Engineer: The target is a DUF86 domain-containing protein from Pseudomonadota: MNDETVQDWDQFVLRYTKLQDAIGSRLFPAVLTILQEPYEDKPMIDKLNRLEKLGYLKSVDQWNQLRIVRNHFAHDYPSDDALKAAYLNDAVRAVPTLEGLLEKIRPLVD

The starting nanobody, numbered sequentially along its chain, is: DVQLQASGGGSVQAGGSLRLSCVASQNIYQFISMGWYRQVPGSQRERVALIMIFQTEYAGSVEGRFTISRDNAKNSIYLQMNNLKPEDSAVYYCRAVRSGEYWGQGTQVTVSS

Backbone model:
Amino acid sequence: MNDETVQDWDQFVLRYTKLQDAIGSRLFPAVLTILQEPYEDKPMIDKLNRLEKLGYLKSVDQWNQLRIVRNHFAHDYPSDDALKAAYLNDAVRAVPTLEGLLEKIRPLVD
Amino acid sequence: DVQLQASGGGSVQAGGSLRLSCVASQNIYQFISMGWYRQVPGSQRERVALIMIFQTEYAGSVEGRFTISRDNAKNSIYLQMNNLKPEDSAVYYCRAVRSGEYWGQGTQVTVSS
């Protein structure tokens, strides 16, 4: 893995983490506020369940899967280069799932 | 605290098939990855198949012949092994990863010529 490839992966991980964190902490609550749903003081799981029922989240399990990938990079980044590459490729495969989630929300905010 | 129980090994003729199972004592959604490793006496364990959140990976020697799968309702992963060869003979172990790693007991696969 050359230096350019390593830098591309580090940049991807940073952007993936920031985007997902922003979706969870800012976008999901904002969607419920726009829809006048009284969830401001509810736990995140209640917000996710409501978004799922409203059709803005395909499933709570899908979101949790995205979080597991994100949390792995925050805490348990492996030192084995082959295993590291496998986990990074798994995160790249998560991008279509994130894009699908954003497409469901786009009509509400546009 | 997580226990993995592997099963499904046995003896089979070359070209045959076997299906390995690994049952976890906890919800397998918590693991970033699960997988199958194999070991021949005197050698180190080698990764055979890895199932992650969004993708799978296989050792080159088994690609196209082995398929890893996951059933969350049964807290299980499986390894479907087709077109088995004598060189696939080994003890197969399942592994699960979150903040640490957990290993199952081995199950013996023996492939005769």

Analyst: The structures and binding effects here are all computed predictions, not experimental findings.

Engineer: Suppose someone swaps Tyr29→Pro/Leu50→Thr/Arg98→Asn/Ser99→Thr into the binder. Is that an upgrade for binding?

Analyst: No, a predicted downgrade. All four original residues only graze the target. The candidate has no reliable modelled placement, so contacts cannot explain the loss.

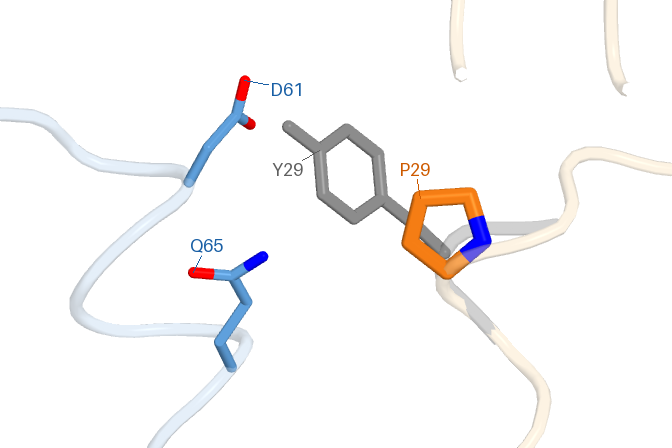
Tyr29→Pro overlaid on the parent's pose near target Asp61 and Gln65, with the old side chain gray, the new one orange and target residues blue. The close-ups each come from a single predicted structure, whose polar contacts are dashed; the text counts only contacts that most of the models share.

Engineer: What happens to binding if we go with Met52→Leu?

Analyst: It is predicted to improve, and this becomes the parent sequence. Both side chains at this CDR2 position rest against target Ala86, Tyr87 and Asp90, and binder Leu50 now settles against target Leu83. Leucine is branched and less flexible, so it may fit that helical surface with less freedom to lose.

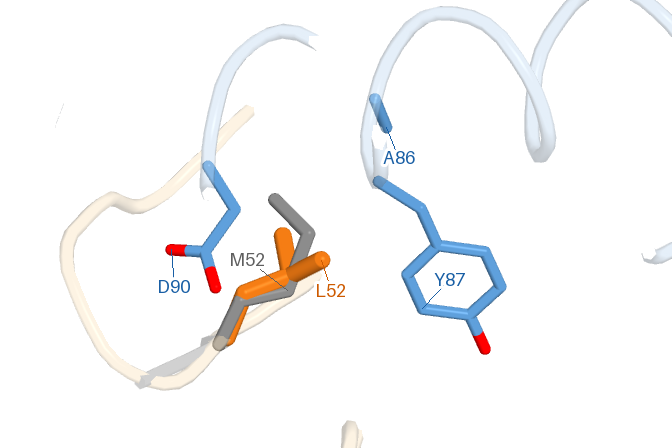
Met52→Leu beside target Ala86, Tyr87 and Asp90.

Engineer: Does the Tyr29→Ser/Gln55→Tyr candidate bind less well than the parent sequence?

Analyst: No, it is predicted to bind far better, and both replacements carry forward. In CDR2, Gln55 hydrogen-bonds to the backbone of target Ala86. Tyr55 instead packs against Ala86 and hydrogen-bonds to target Asn89, while keeping contact with Asp90 and Arg93. Binder Ser33 loses its hold on target Tyr87, and binder Arg47 its salt bridge to target Asp80. Position 29 only brushes target Ile68 either way, so the broad aromatic ring is the likelier cause, though it is not isolated.

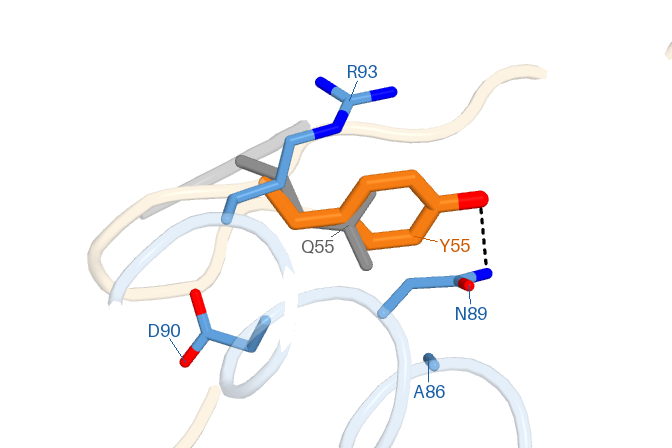
Gln55→Tyr with target Ala86, Asn89, Asp90 and Arg93.

Engineer: Tell me whether Ile53→His leaves binding better or worse.

Analyst: Worse, by prediction. Ile53 in CDR2 lies against target Gln65, Ile68 and Val69. Histidine keeps the backbone hydrogen bond to target Asp90 but loses Val69. A flat, polar ring probably suits this largely aliphatic patch less well.

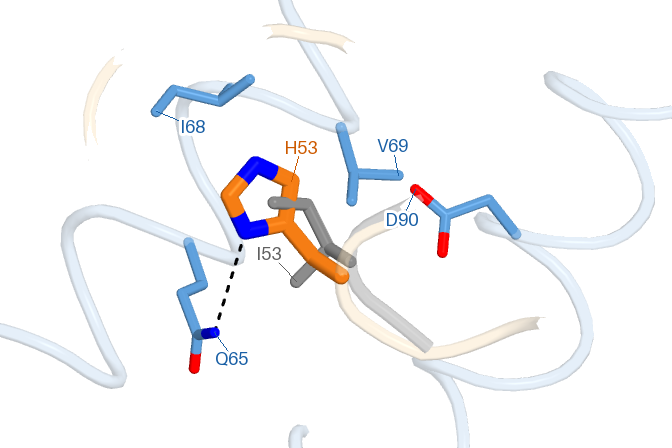
Ile53→His with target Gln65, Ile68, Val69 and Asp90.

Engineer: Say whether Ser29→Pro/Leu52→Pro/Tyr55→Gln/Arg98→Lys raises binding.

Analyst: It doesn't; predicted binding falls sharply, and no dependable pose emerges. In the parent sequence, Leu52 and Tyr55 sit along the target helix bearing Ala86 and Asp90. Proline could distort CDR2 while glutamine gives up the ring, but their effects cannot be separated from the rest.

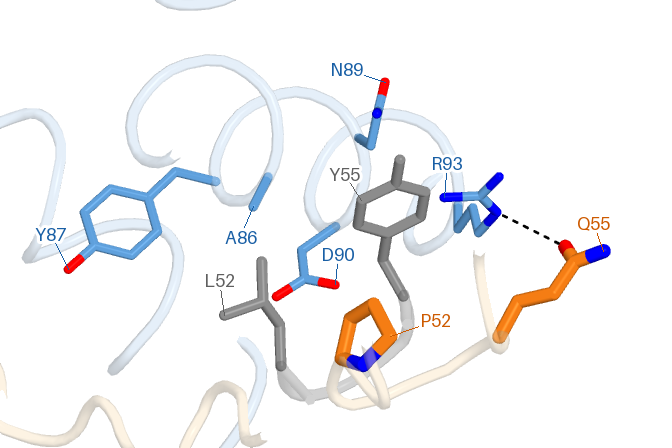
Tyr55→Gln/Leu52→Pro near target Ala86, Tyr87, Asn89, Asp90 and Arg93.

Engineer: Would you expect Gln30→Leu/Tyr55→Asp to help the binder engage?

Analyst: No, I expect it to hinder engagement greatly. Position 30 skims target Ile68 before and after. Asp55 gains a salt bridge to target Arg93 but loses tyrosine's contacts with Ala86 and Asn89. The charge pair apparently cannot make up for that coverage, especially with the target's negative Asp90 alongside.

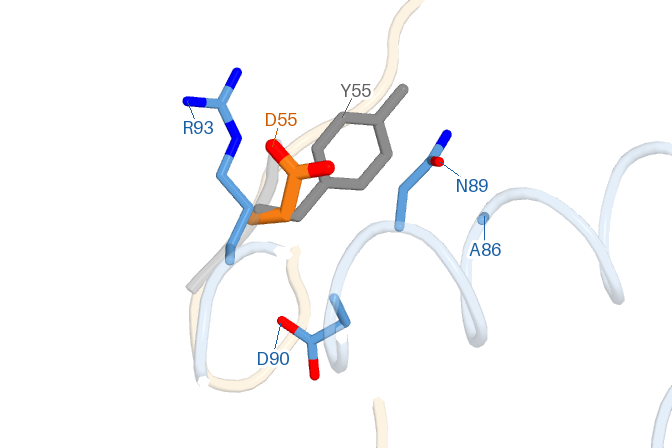
Tyr55→Asp with target Ala86, Asn89, Asp90 and Arg93.

Engineer: Would swapping in Leu52→Asn/Ile53→Arg/Arg95→Thr/Arg98→Tyr be an upgrade?

Analyst: No, a large predicted downgrade, with the binder's placement uncertain. The original CDR3 arginines hardly reach the target, whereas Leu52 and Ile53 meet its Tyr87 and Val69, respectively. Putting polar and charged groups against those hydrophobic surfaces is a plausible cause.

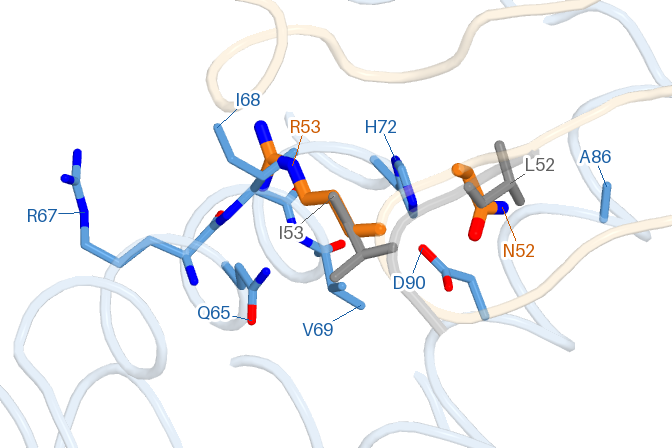
Leu52→Asn/Ile53→Arg overlaid on the parent's pose near target Gln65, Ile68, Val69, Ala86 and Asp90.

Engineer: What happens with Gln30→Lys/Ile32→Pro/Val97→Ile/Arg98→Leu?

Analyst: Computed binding improves, and all four join the parent sequence. In CDR1, Ile32 meets target Ile68, His72, Tyr77 and Tyr87, while Pro32 keeps only Ile68, and position 30 stays peripheral. In CDR3, Ile97 adds glancing contact with target Pro78 and Leu83, and Leu98 has no lasting partner. These contacts don't explain the gain, though proline might stiffen its loop usefully.

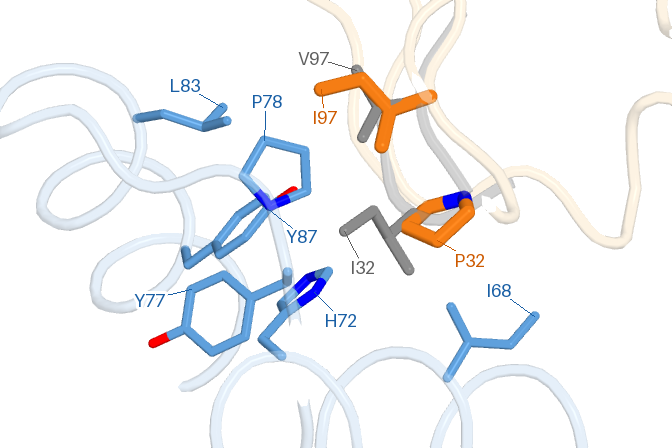
Ile32→Pro/Val97→Ile with target Ile68, His72, Tyr77, Pro78, Leu83 and Tyr87.

Engineer: Does the Leu50→Phe candidate bind less well than the parent sequence?

Analyst: Yes, less well in the predictions. Leu50 in CDR2 just brushes target Leu83 and Ala86, whereas phenylalanine presses against both. More contact need not mean a better fit: the bulkier ring may disturb how neighbouring binder residues sit.

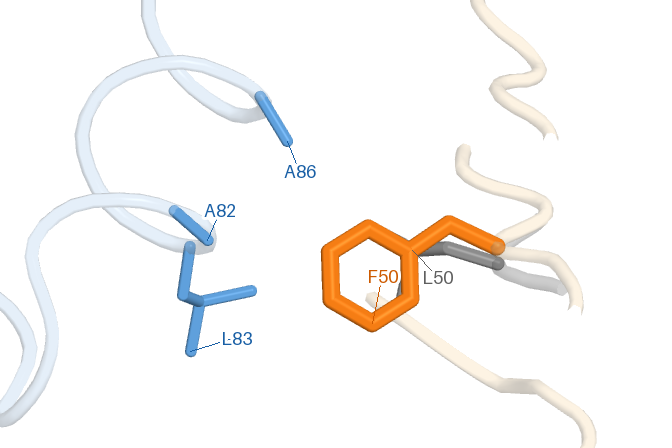
Leu50→Phe beside target Ala82, Leu83 and Ala86.

Engineer: Tell me whether binding is better or worse with Lys30→Leu/Met34→Ile/Phe54→Gln/Tyr55→Asn.

Analyst: Far worse as modelled, with no trustworthy pose. Phe54 in CDR2 normally spans target Gln65, Leu66 and Val69 on one side and Arg93, Ala94 and Thr97 on the other. Exchanging both it and Tyr55 for polar amides probably strips away central packing, although the CDR1 replacements could contribute.

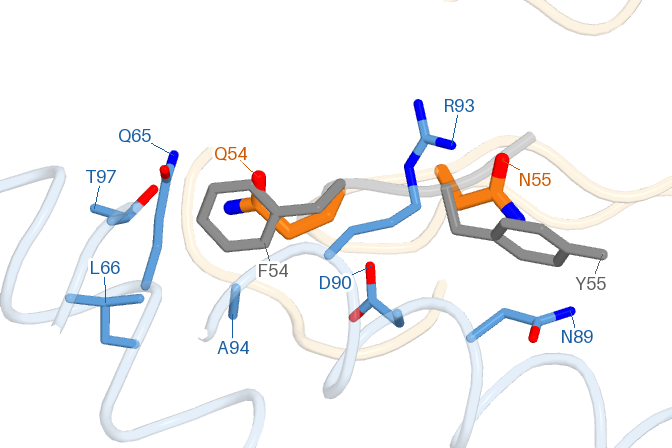
Phe54→Gln/Tyr55→Asn near target Leu66, Asn89, Asp90, Arg93 and Ala94.

Engineer: Say whether Leu50→Phe/Ile53→Leu/Tyr55→His/Glu57→Thr raises binding.

Analyst: It doesn't; it lowers predicted binding greatly, and the new contacts are unresolved. Phe50 is already unfavorable alone. Reshaping the side chains that meet target Val69 and Asn89, at binder positions 53 and 55, may add to the cost.

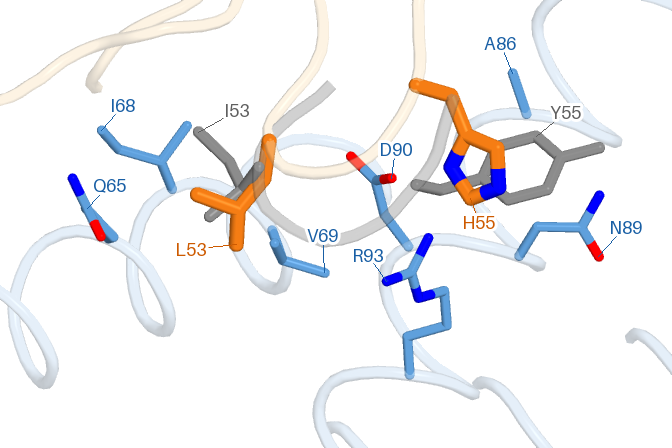
Tyr55→His/Ile53→Leu near target Ile68, Val69, Asn89, Asp90 and Arg93.

Engineer: Would you expect Glu57→Trp to help engagement?

Analyst: No, it is expected to hinder it. Glu57, at the edge of CDR2, lightly touches target Ala86, while tryptophan finds no stable contact. The salt bridge from binder Arg47 to target Asp80 returns, so the loss has no clear explanation in the contacts.

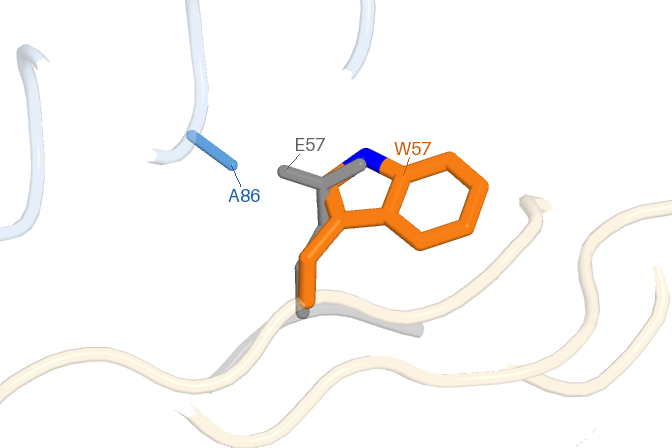
Glu57→Trp near target Ala86.

Engineer: Suppose we take Ser29→Thr/Leu50→Tyr/Ile53→Lys/Phe54→Leu. Is that an upgrade?

Analyst: No, a steep predicted downgrade, without a settled pose. Ile53 and Phe54 ordinarily share target Val69. A charge beside that nonpolar residue, a smaller side chain at 54 and extra bulk at 50 could each play a part.

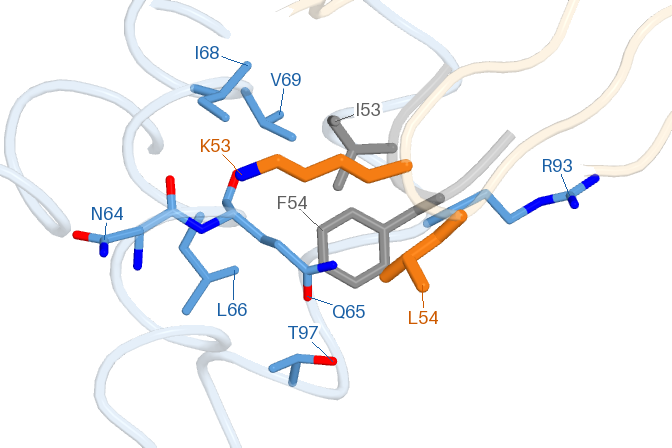
Phe54→Leu/Ile53→Lys overlaid on the parent's pose near target Gln65, Leu66, Ile68, Val69 and Arg93.

Engineer: What happens to binding with Tyr55→Phe/Glu57→His?

Analyst: It gets much weaker in the predictions, and the binder cannot be placed reliably. Phenylalanine keeps the ring but lacks the hydroxyl, which suggests that tyrosine's hydrogen bond to target Asn89 matters. Position 57 is sensitive by itself, though, so histidine may share the blame.

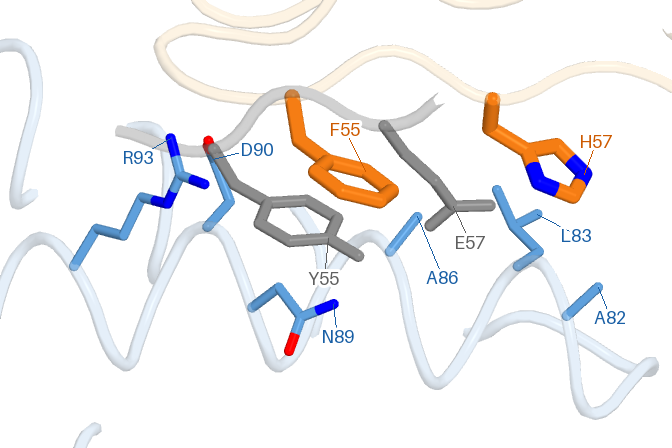
Tyr55→Phe/Glu57→His near target Leu83, Ala86, Asn89, Asp90 and Arg93.

Engineer: Does Lys30→Leu/Tyr55→Lys bind less well than the parent sequence?

Analyst: Yes, far less well as computed, with no convincing bound arrangement. Position 30 is marginal to the interface, so suspicion falls on 55. A flexible lysine is unlikely to reproduce tyrosine's packing and may be repelled by target Arg93.

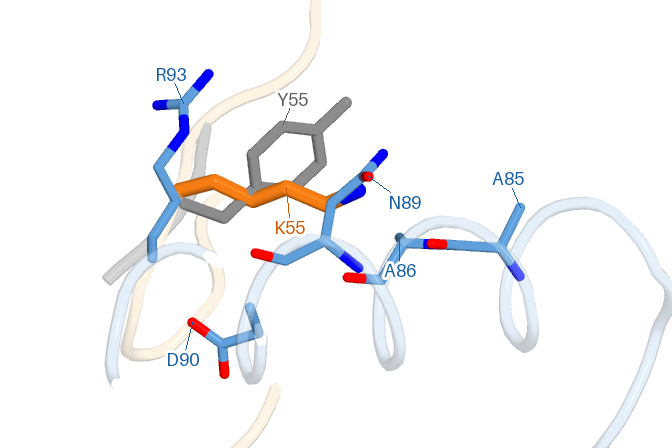
Tyr55→Lys overlaid on the parent's pose near target Ala86, Asn89, Asp90 and Arg93.

Engineer: Tell me whether Pro32→Val/Leu50→Phe/Ile53→Ala/Tyr55→Thr leaves binding better or worse.

Analyst: Much worse, the predictions say. Ala53 no longer reaches target Ile68 or Val69. Thr55 adds hydrogen bonds to target Asp90 but gives up Ala86, Asn89 and Arg93. Val32 trades target Ile68 for His72, Tyr77 and Tyr87, and Phe50 again leans on target Leu83 and Ala86. The new contacts seem a poor exchange for the lost CDR2 packing.

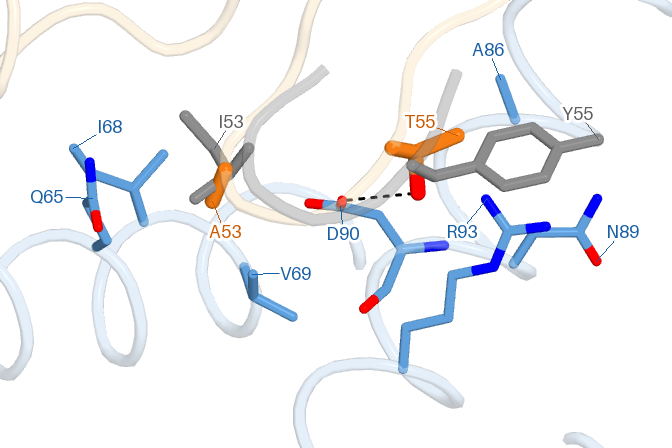
Tyr55→Thr/Ile53→Ala with target Ile68, Val69, Ala86, Asn89, Asp90 and Arg93.

Engineer: Say whether Phe54→Leu/Glu57→Asp raises binding.

Analyst: It doesn't; modelled binding drops. Leu54 keeps target Arg93, Ala94 and the backbone hydrogen bond to Asp90, but loses Gln65, Leu66, Val69 and Thr97. Leucine looks too small to bridge the two helices. Asp57 also loses a faint contact with target Ala86, so the cause may be shared.

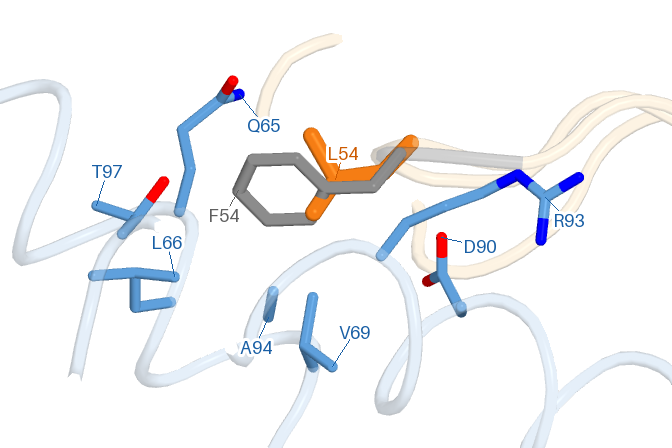
Phe54→Leu with target Gln65, Leu66, Val69, Arg93, Ala94 and Thr97.

Engineer: Would you expect Ser29→Phe/Pro32→Leu/Leu52→Met/Tyr55→Gln to help engagement?

Analyst: No, I expect it to hinder engagement severely. Phe29 finds no steady partner, Leu32 adds target His72, and Met52 keeps leucine's partners. Gln55 bonds to the backbone of target Ala86 but loses Asn89. Returning 52 and 55 to their starting residues plausibly undoes the earlier gains.

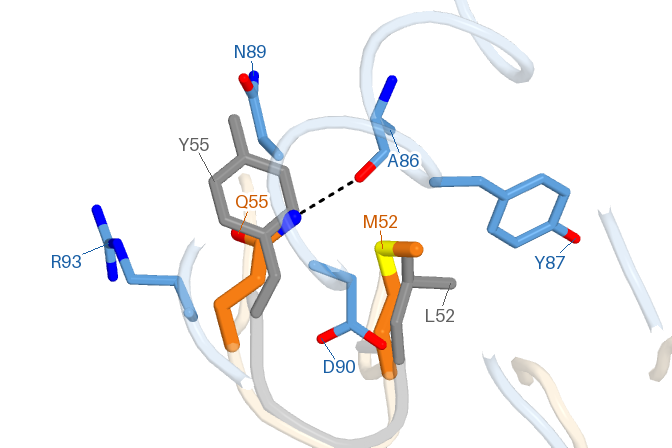
Tyr55→Gln/Leu52→Met with target Ala86, Tyr87, Asn89, Asp90 and Arg93.

Engineer: Which design comes out best overall?

Analyst: The one carrying Tyr29→Ser/Gln30→Lys/Ile32→Pro/Met52→Leu/Gln55→Tyr/Val97→Ile/Arg98→Leu. It is predicted to bind far better than the start, with a confidently modelled interface.

Its sequence is: DVQLQASGGGSVQAGGSLRLSCVASQNISKFPSMGWYRQVPGSQRERVALILIFYTEYAGSVEGRFTISRDNAKNSIYLQMNNLKPEDSAVYYCRAILSGEYWGQGTQVTVSS

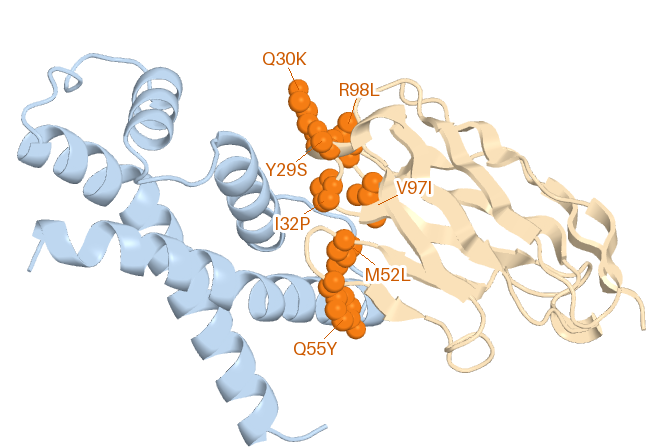
The final complex, with the target pale blue, the binder pale orange and side chains that differ from the start as orange spheres.

Engineer: What does this target want from a binder?

Analyst: The predictions favor a hydrophobic and aromatic CDR2 stretch across the target's helices, with the backbone of binder positions 53 to 55 hydrogen-bonded to target Asp90. They prefer leucine at 52 against target Ala86 and Tyr87, and isoleucine at 53 against target Ile68 and Val69. Phenylalanine at 54 reaches from target Leu66 to Ala94, and tyrosine at 55 combines broad packing with a hydrogen bond to target Asn89. Binder Pro32 adds contact with target Ile68. Support for the choices at 32, 54 and 55 comes only from combined replacements.

The predictions disfavor candidates with polar or charged side chains at 52 to 54, proline at 52, smaller residues at 53 or 54, or aromatic bulk at 50. Every candidate that replaces Tyr55 or Glu57 also fares worse, and an added salt bridge or hydrogen bond does not appear to repay lost packing at the centre of the interface.